Student: The target is an E2 ubiquitin-conjugating enzyme, with this sequence: SLLPVRKLQEDPPAGVSGAPSENNIMVWNAVIFGPEGTPFEDGTFKLIVEFTEEYPNKPPTVRFVSKMFHPNVYADGSICLDILQNRWSPTYDVSSILTSIQSLLDEPNPNSPANSQAAQLYQENKREYEKRVSAIVEQSWRDS

The starting design is a 63-residue minibinder: QSARAYFDRYARMLRKRGDEEGLAEYDKLVEEAGDDEAELFYKLMELIDFVRRRIRRERRRRR

Co-folded model of the target and the binder:
């Protein structure tokens, strides 16, 4: 009735999940649910993680497929996050990457602006920021 | 199982929205996947797409 302890210890944190695509183990599909108690709550965001043969010496590329509105996410879905760039470590795995992205949703980095409108609203008009995020959350339920 | 817990979290979100067709599909897909962690994740992706396609169809029928 019990799963092996190692399998249970490998469970990812709640709210993130990903696995290789069935036809290409170098391309992973992933989903992040927005953290409870945040403006992103219940958002259902799809991402793609693409590895190269240089992994783990170099980071994979990670981008949102779902539409997003966040200070550190570019219009094309790519993500301005230090562990995917100059702070990469070969010890990071997909779970740690997805967890960091989920944390970024609730904790924008003012030193890495990728979407100037989102960054400005986050700093200067939180009510409007949260309205835009709420719309994106609802859109995540309907569109990729 | 983290994949099943992830599935259950999505079901809670569907329930909060009153999406009965989505919940019926959840029940079916969870049963089809059984205890296989990878299959549960793939079925979750399928469920998300099912919900998305249905909502898009309903929006197209409005004038």
């Amino acid at each position: 009735s019990l799963l092996p302890v190692r399998k249970l210890q490998e469970d990812p944190p709640a709210g993130v999940s990903g696995a290789p695509s069935e036809n290409n183990i170098m391309v992973w599909n992933a989903v992040i649910f927005g953290p409870e108690g945040t403006p992103f709550e219940d958002g259902t965001f799809k991402l793609i993680v693409e590895f190269t043969e240089e992994y783990p010496n170099k980071p994979p590329t990670v981008r949102f497929v779902s539409k997003m509105f966040h200070p550190n996410v570019y219009a094309d879905g790519s993500i301005c996050l230090d562990i995917l760039q100059n702070r990469w470590s070969p010890t990071y795995d997909v779970s740690s990457i997805l967890t960091s992205i989920q944390s970024l949703l609730d904790e924008p980095n003012p030193n890495s602006p990728a979407n100037s409108q989102a960054a400005q609203l986050y700093q200067e008009n939180k009510r409007e920021y949260e309205k835009r995020v709420s719309a994106i959350v609802e859109q995540s339920w309907r569109d990729s | 199982q983290s994949a099943r817990a992830y599935f259950d979290r999505y079901a809670r979100m569907l329930r909060k929205r009153g999406d009965e067709e989505g919940l019926a599909e959840y029940d079916k897909l969870v049963e089809e996947a059984g205890d296989d962690e990878a299959e549960l994740f793939y079925k979750l992706m399928e469920l998300i797409d099912f919900v998305r396609r249905r909502i898009r169809r309903e929006r197209r029928r409005r004038r």

Where does it sit?

Tutor: Its first and third helices lie across the target's strands, around Val31 and Phe33, and reach a helix bearing Trp141 and Arg142. All structures and binding effects here are computed, not measured.

Student: Is the variant changing the binder's phenylalanine 41 to methionine predicted to be better, worse or a tie?

Tutor: Far worse. Phe41, in the third helix, covers the target's Ser17 to Ala19 and Asn29 to Val31. Methionine yields no reliable complex, suggesting that this patch of small residues needs a broad, rigid ring.

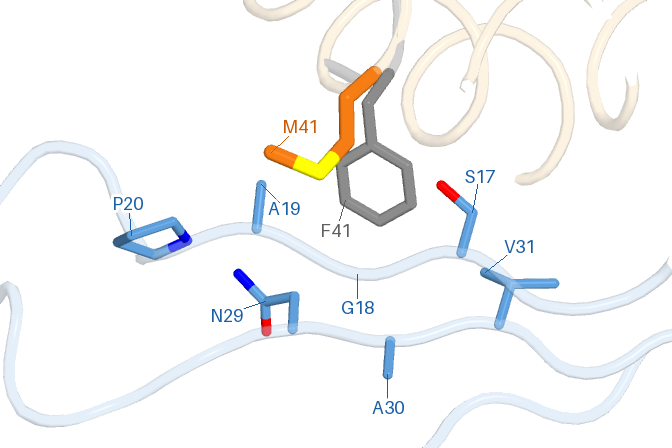
Phenylalanine 41 to methionine, overlaid on the earlier pose near target Gly18, Ala19 and Val31, with the old side chain gray, the new orange and the target blue. Throughout, dashed lines are the polar contacts of just the one model drawn; a bond that most other predictions lack is treated as absent in the text.

Student: With arginine 52 to asparagine, is the binder expected to hold on as well?

Tutor: Yes, about as well. Arg52, in the third helix, rests against target Arg142, Asp143 and Ser144. Asparagine hydrogen-bonds to the backbone of Ser140 and Asp143, so a neutral amide apparently suffices. The starting design remains the running best.

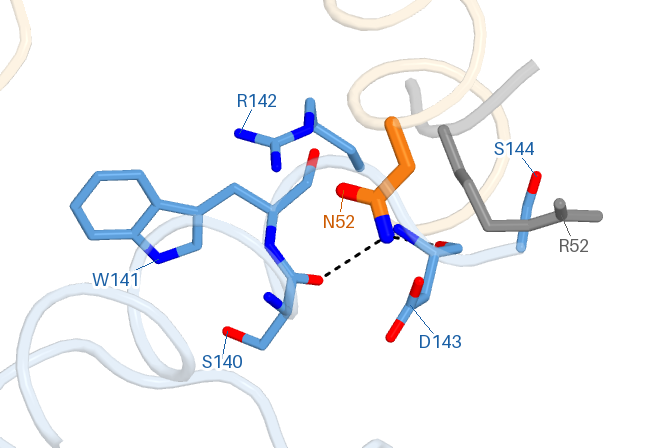
Arginine 52 to asparagine, with target Ser140 through Ser144.

Student: Suppose we change arginine 17 to alanine. Is the predicted binding poorer?

Tutor: Yes, far poorer, with no dependable placement on the target. Arg17, in the first helix, lies against target Trp141, and alanine is probably too short to cover that ring.

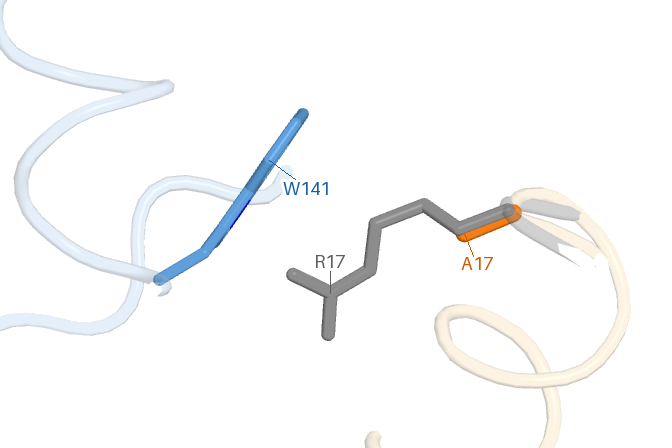
Arginine 17 to alanine, overlaid on the earlier pose beside target Trp141.

Student: Would glutamine 1 to asparagine leave predicted binding unaffected?

Tutor: No, it rises, making this the running best. Gln1, at the binder's tip, has no lasting contact, whereas Asn1 forms a backbone-to-backbone hydrogen bond with target Val16. The binder's Tyr42 gains hydrogen bonds to target Ala19 and Asn29, and its Leu44 meets Phe33, so the benefit may come from a reseating of the binder.

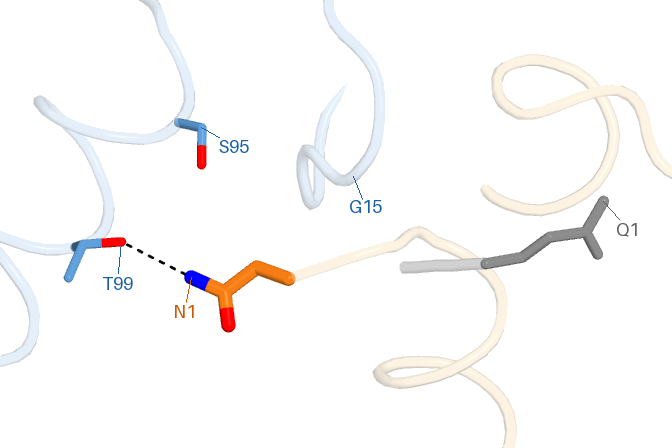
Glutamine 1 to asparagine, with the old binder overlaid on the new pose, near target Gly15, Ser95 and Thr99.

Student: Are arginine 9 to phenylalanine, tyrosine 10 to glutamate, tyrosine 42 to phenylalanine and arginine 52 to glutamine together likely to hurt?

Tutor: Yes, badly; no convincing complex is predicted. In the running best, Arg9 and Tyr10 sit on target Phe33, while Tyr42 and Arg52 supply hydrogen bonds. A charge beside Phe33 or the loss of Tyr42's hydroxyl could be costly, but no substitution can be singled out.

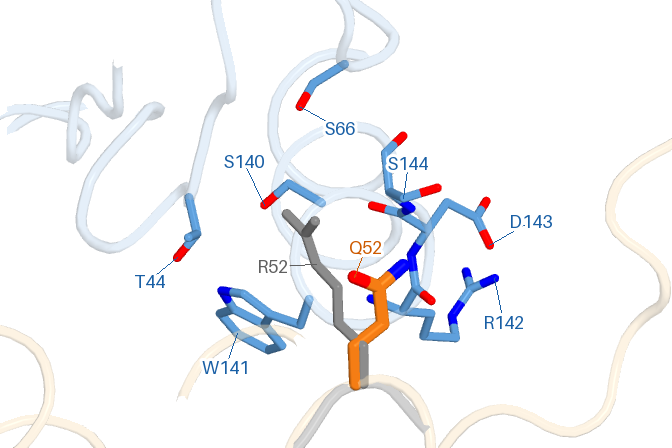
Arginine 52 to glutamine, overlaid on the earlier pose near target Thr44 and Ser140 through Ser144.

Student: How would you tag tyrosine 6 to alanine: better, worse or tie?

Tutor: Better in the prediction, so it joins Asn1 in the running best. Tyr6, in the first helix, leans on target Ser17 and Phe33, which alanine only grazes. The binder's Arg9 now reaches Gly15 and its Met45 meets Val31, though other contacts lapse. Less bulk may let the helices settle more comfortably.

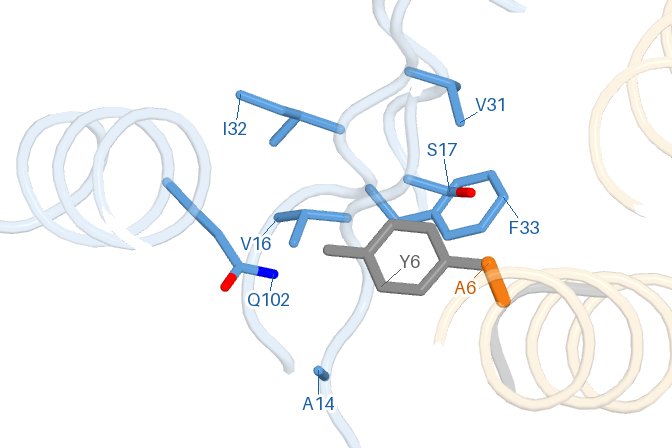
Tyrosine 6 to alanine, near target Val16, Ser17 and Phe33.

Student: Does the modelled grip hold up with lysine 16 to arginine?

Tutor: Yes, about equally. Lys16, in the first helix, forms salt bridges with target Glu41 and Asp42; arginine keeps only the one to Asp42. Either positive side chain seems to suit this acidic spot, and lysine stays.

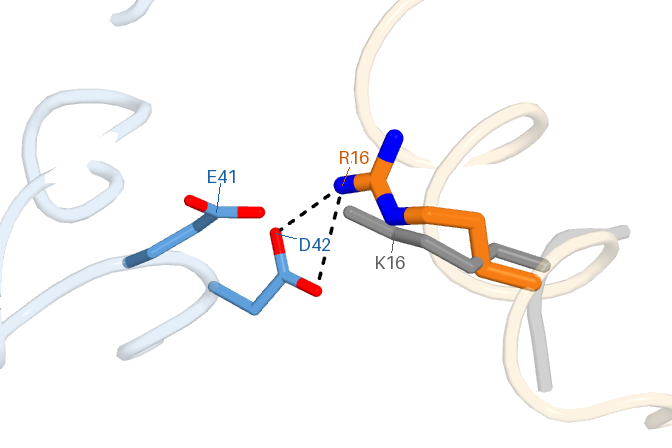
Lysine 16 to arginine, with target Glu41 and Asp42.

Student: Would arginine 59 to glutamate make a poorer predicted binder?

Tutor: No, about as good as before. Arg59, late in the third helix, sits near the like-charged target Arg142, and glutamate makes a salt bridge there instead. Water may screen this pairing enough that it matters little. The running best is unchanged.

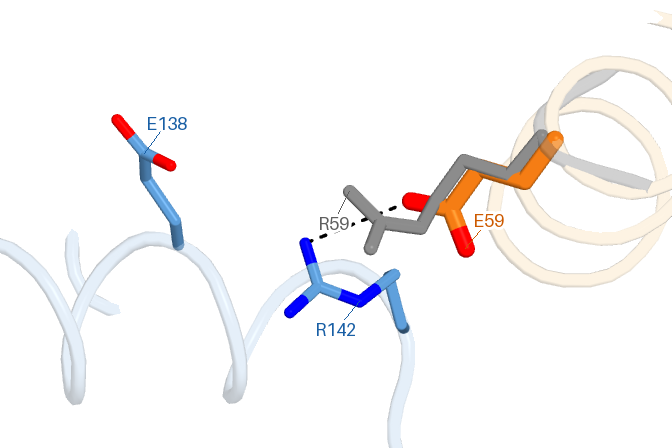
Arginine 59 to glutamate, with target Glu138 and Arg142.

Student: Is it true that isoleucine 48 to glutamine leaves computed binding alone?

Tutor: No, it drops. Ile48, midway along the third helix, presses on target Phe33 and Thr44, while glutamine merely brushes them. A polar amide probably suits this largely nonpolar surface poorly, despite new contacts from the first helix.

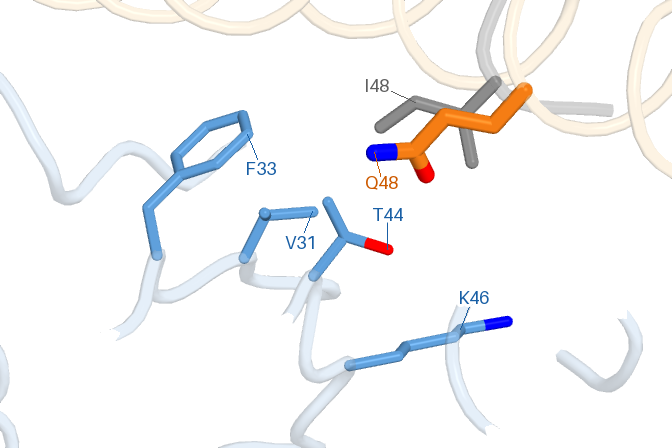
Isoleucine 48 to glutamine, near target Val31, Phe33 and Thr44.

Student: Is arginine 59 to phenylalanine likely to hurt the interaction?

Tutor: No, it is predicted to stay about the same, so it is not kept. The ring rests on target Arg142 as arginine does, without the repulsion. With positive, negative and aromatic residues performing alike, this position looks permissive.

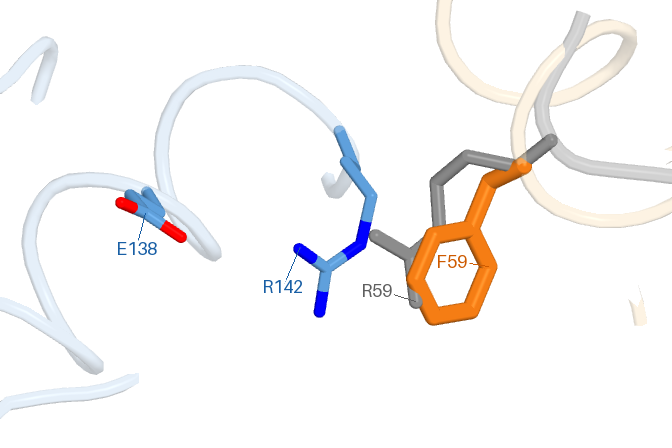
Arginine 59 to phenylalanine, with target Glu138 and Arg142.

Student: What tag goes on alanine 6 to tyrosine, arginine 17 to histidine, alanine 38 to isoleucine and arginine 59 to glutamine together?

Tutor: Far worse, by prediction. Tyr6 spreads over the target's strands, His17 still meets Trp141, Ile38 gains packing against Ala19 and Pro20, and Gln59 scarcely reaches Arg142. Restoring tyrosine undoes an earlier gain and may contribute, but the contacts don't explain so large a fall.

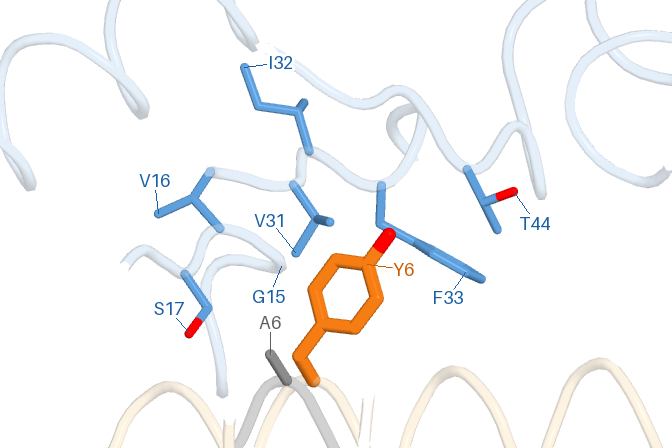
Alanine 6 to tyrosine, near target Ser17, Val31 and Phe33.

Student: With isoleucine 55 to leucine, should the binder hold on as well?

Tutor: Yes, just as well in the model. This third-helix side chain shifts from target Arg142 to neighbouring Trp141, apparently an even trade. Isoleucine stays.

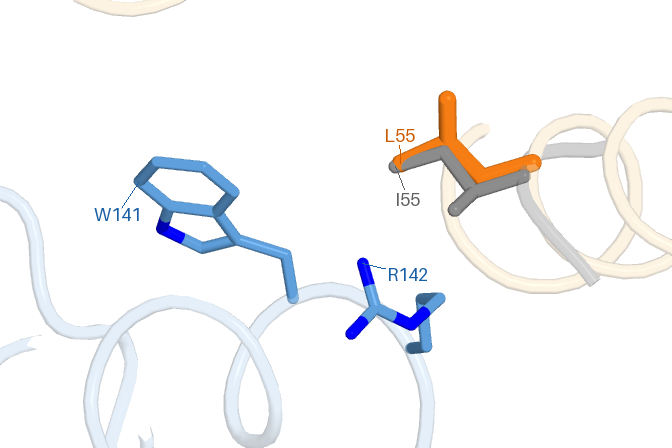
Isoleucine 55 to leucine, with target Trp141 and Arg142.

Student: Suppose isoleucine 48 to leucine were present. Would predicted binding suffer?

Tutor: No, it is about as good, and the running best stands. Leucine loses target Phe33 but keeps Thr44. Set beside the glutamine result, this suggests that hydrophobic character matters more here than exact branching.

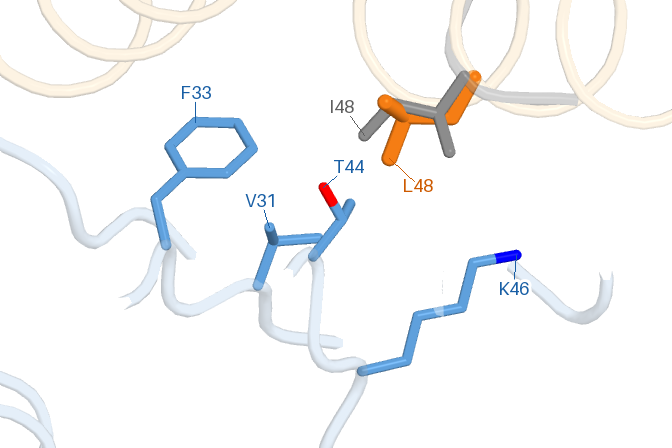
Isoleucine 48 to leucine, near target Phe33 and Thr44.

Student: Would arginine 17 to glutamate, phenylalanine 41 to methionine, isoleucine 55 to valine and arginine 56 to tyrosine leave binding unaffected?

Tutor: No, predicted binding falls steeply, leaving no trustworthy structure. The original residues contact target Trp141, the strands and Arg142. Methionine 41 is very damaging alone and could account for this, so we learn little about the others.

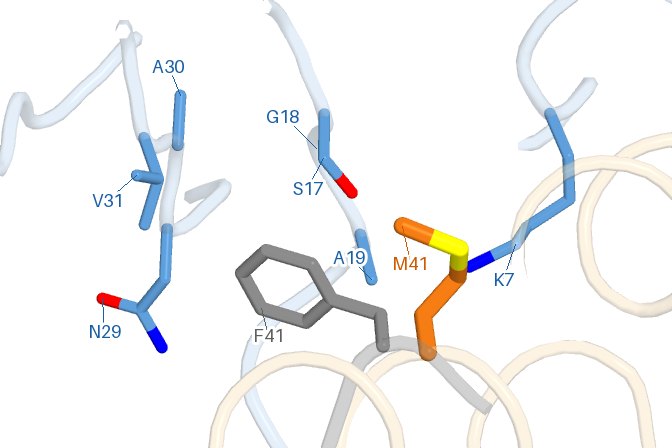
Phenylalanine 41 to methionine, near target Gly18, Ala19 and Val31.

Student: Are serine 2 to glutamine, arginine 17 to methionine, leucine 44 to valine and isoleucine 55 to phenylalanine likely to hurt?

Tutor: Yes, the predicted interaction weakens. Gln2 gains a hydrogen bond to target Ser95, and Phe55 spans Trp141 and Arg142. However, Met17 lets go of Trp141 and the shorter Val44 loses Phe33. Those losses plausibly outweigh the gains, though neither is isolated.

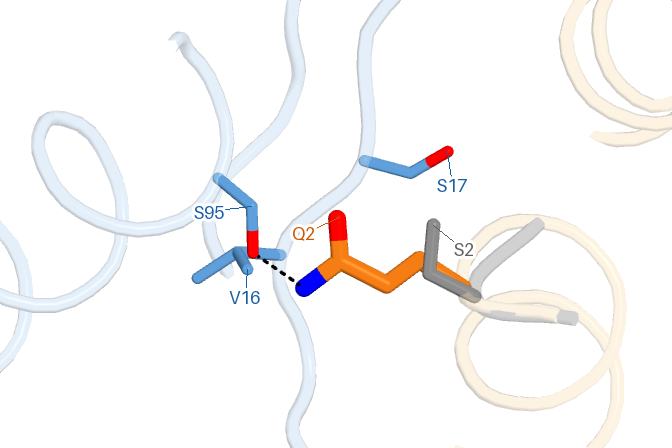
Serine 2 to glutamine, with target Val16, Ser17 and Ser95.

Student: Better, worse or tie for arginine 9 to leucine, methionine 13 to leucine, arginine 52 to glutamine and arginine 59 to glutamate?

Tutor: Better, as modelled, and all four enter the running best. Leu9 gives up arginine's hydrogen bonds but stays on target Phe33. Leu13 adds contact with Trp141, as do the binder's Tyr10 and Leu14. Gln52 replaces a repulsion with target Lys46 by a hydrogen bond, and Glu59 pairs with Arg142. Better nonpolar coverage and charge matching may cooperate, but no single substitution earns the credit; Glu59 alone is a tie.

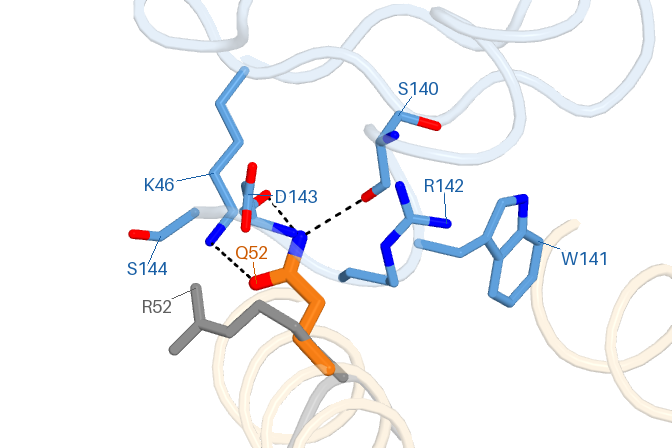
Arginine 52 to glutamine, with target Lys46 and Ser140 through Ser144.

Student: With arginine 17 to tryptophan, is the hold expected to be as good?

Tutor: Yes, about the same, so arginine stays. Tryptophan gives up Arg17's salt bridge to target Glu138 but still lies against Trp141. Given the alanine result, covering that ring may matter more than charge.

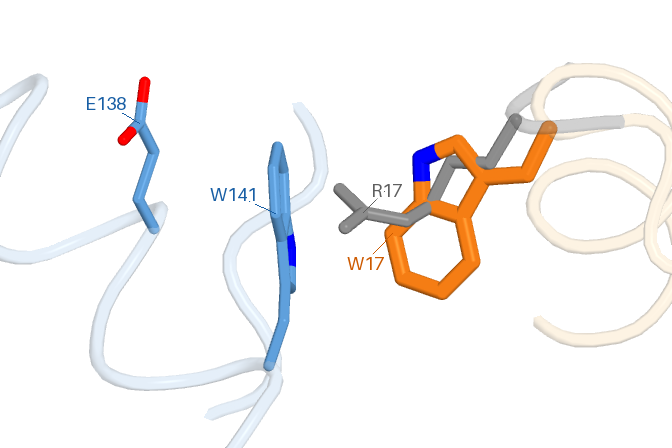
Arginine 17 to tryptophan, with target Glu138 and Trp141.

Student: Which design is best overall?

Tutor: The one with Asn1, Ala6, Leu9, Leu13, Gln52 and Glu59, predicted to bind far better than the start, with a confidently modelled interface: NSARAAFDLYARLLRKRGDEEGLAEYDKLVEEAGDDEAELFYKLMELIDFVQRRIRREERRRR

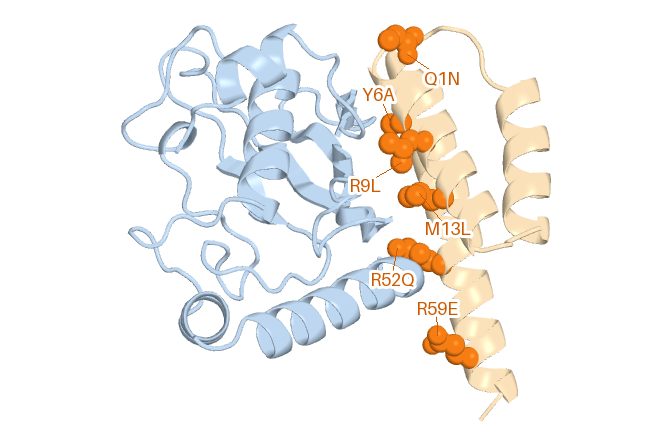
The final complex, target pale blue and binder pale orange, with side chains that differ from the start as orange spheres.

Student: What does this target want from a binder?

Tutor: The predictions favor phenylalanine at binder position 41 over the strands, a large side chain such as arginine or tryptophan at 17 against target Trp141, and isoleucine or leucine at 48. Alanine beats tyrosine at 6, and asparagine beats glutamine at 1.

Less directly supported are the binder's Leu9, Tyr10, Leu13 and Leu44 around target Phe33, its hydrogen-bonding Tyr42 and Gln52, and its Asp49 paired with target Lys46. Either lysine or arginine serves at binder position 16, while 55 and 59 allow some variety.

The predictions argue against methionine at 41, alanine at 17 and glutamine at 48, and against assuming that extra contacts or a new salt bridge must improve a design.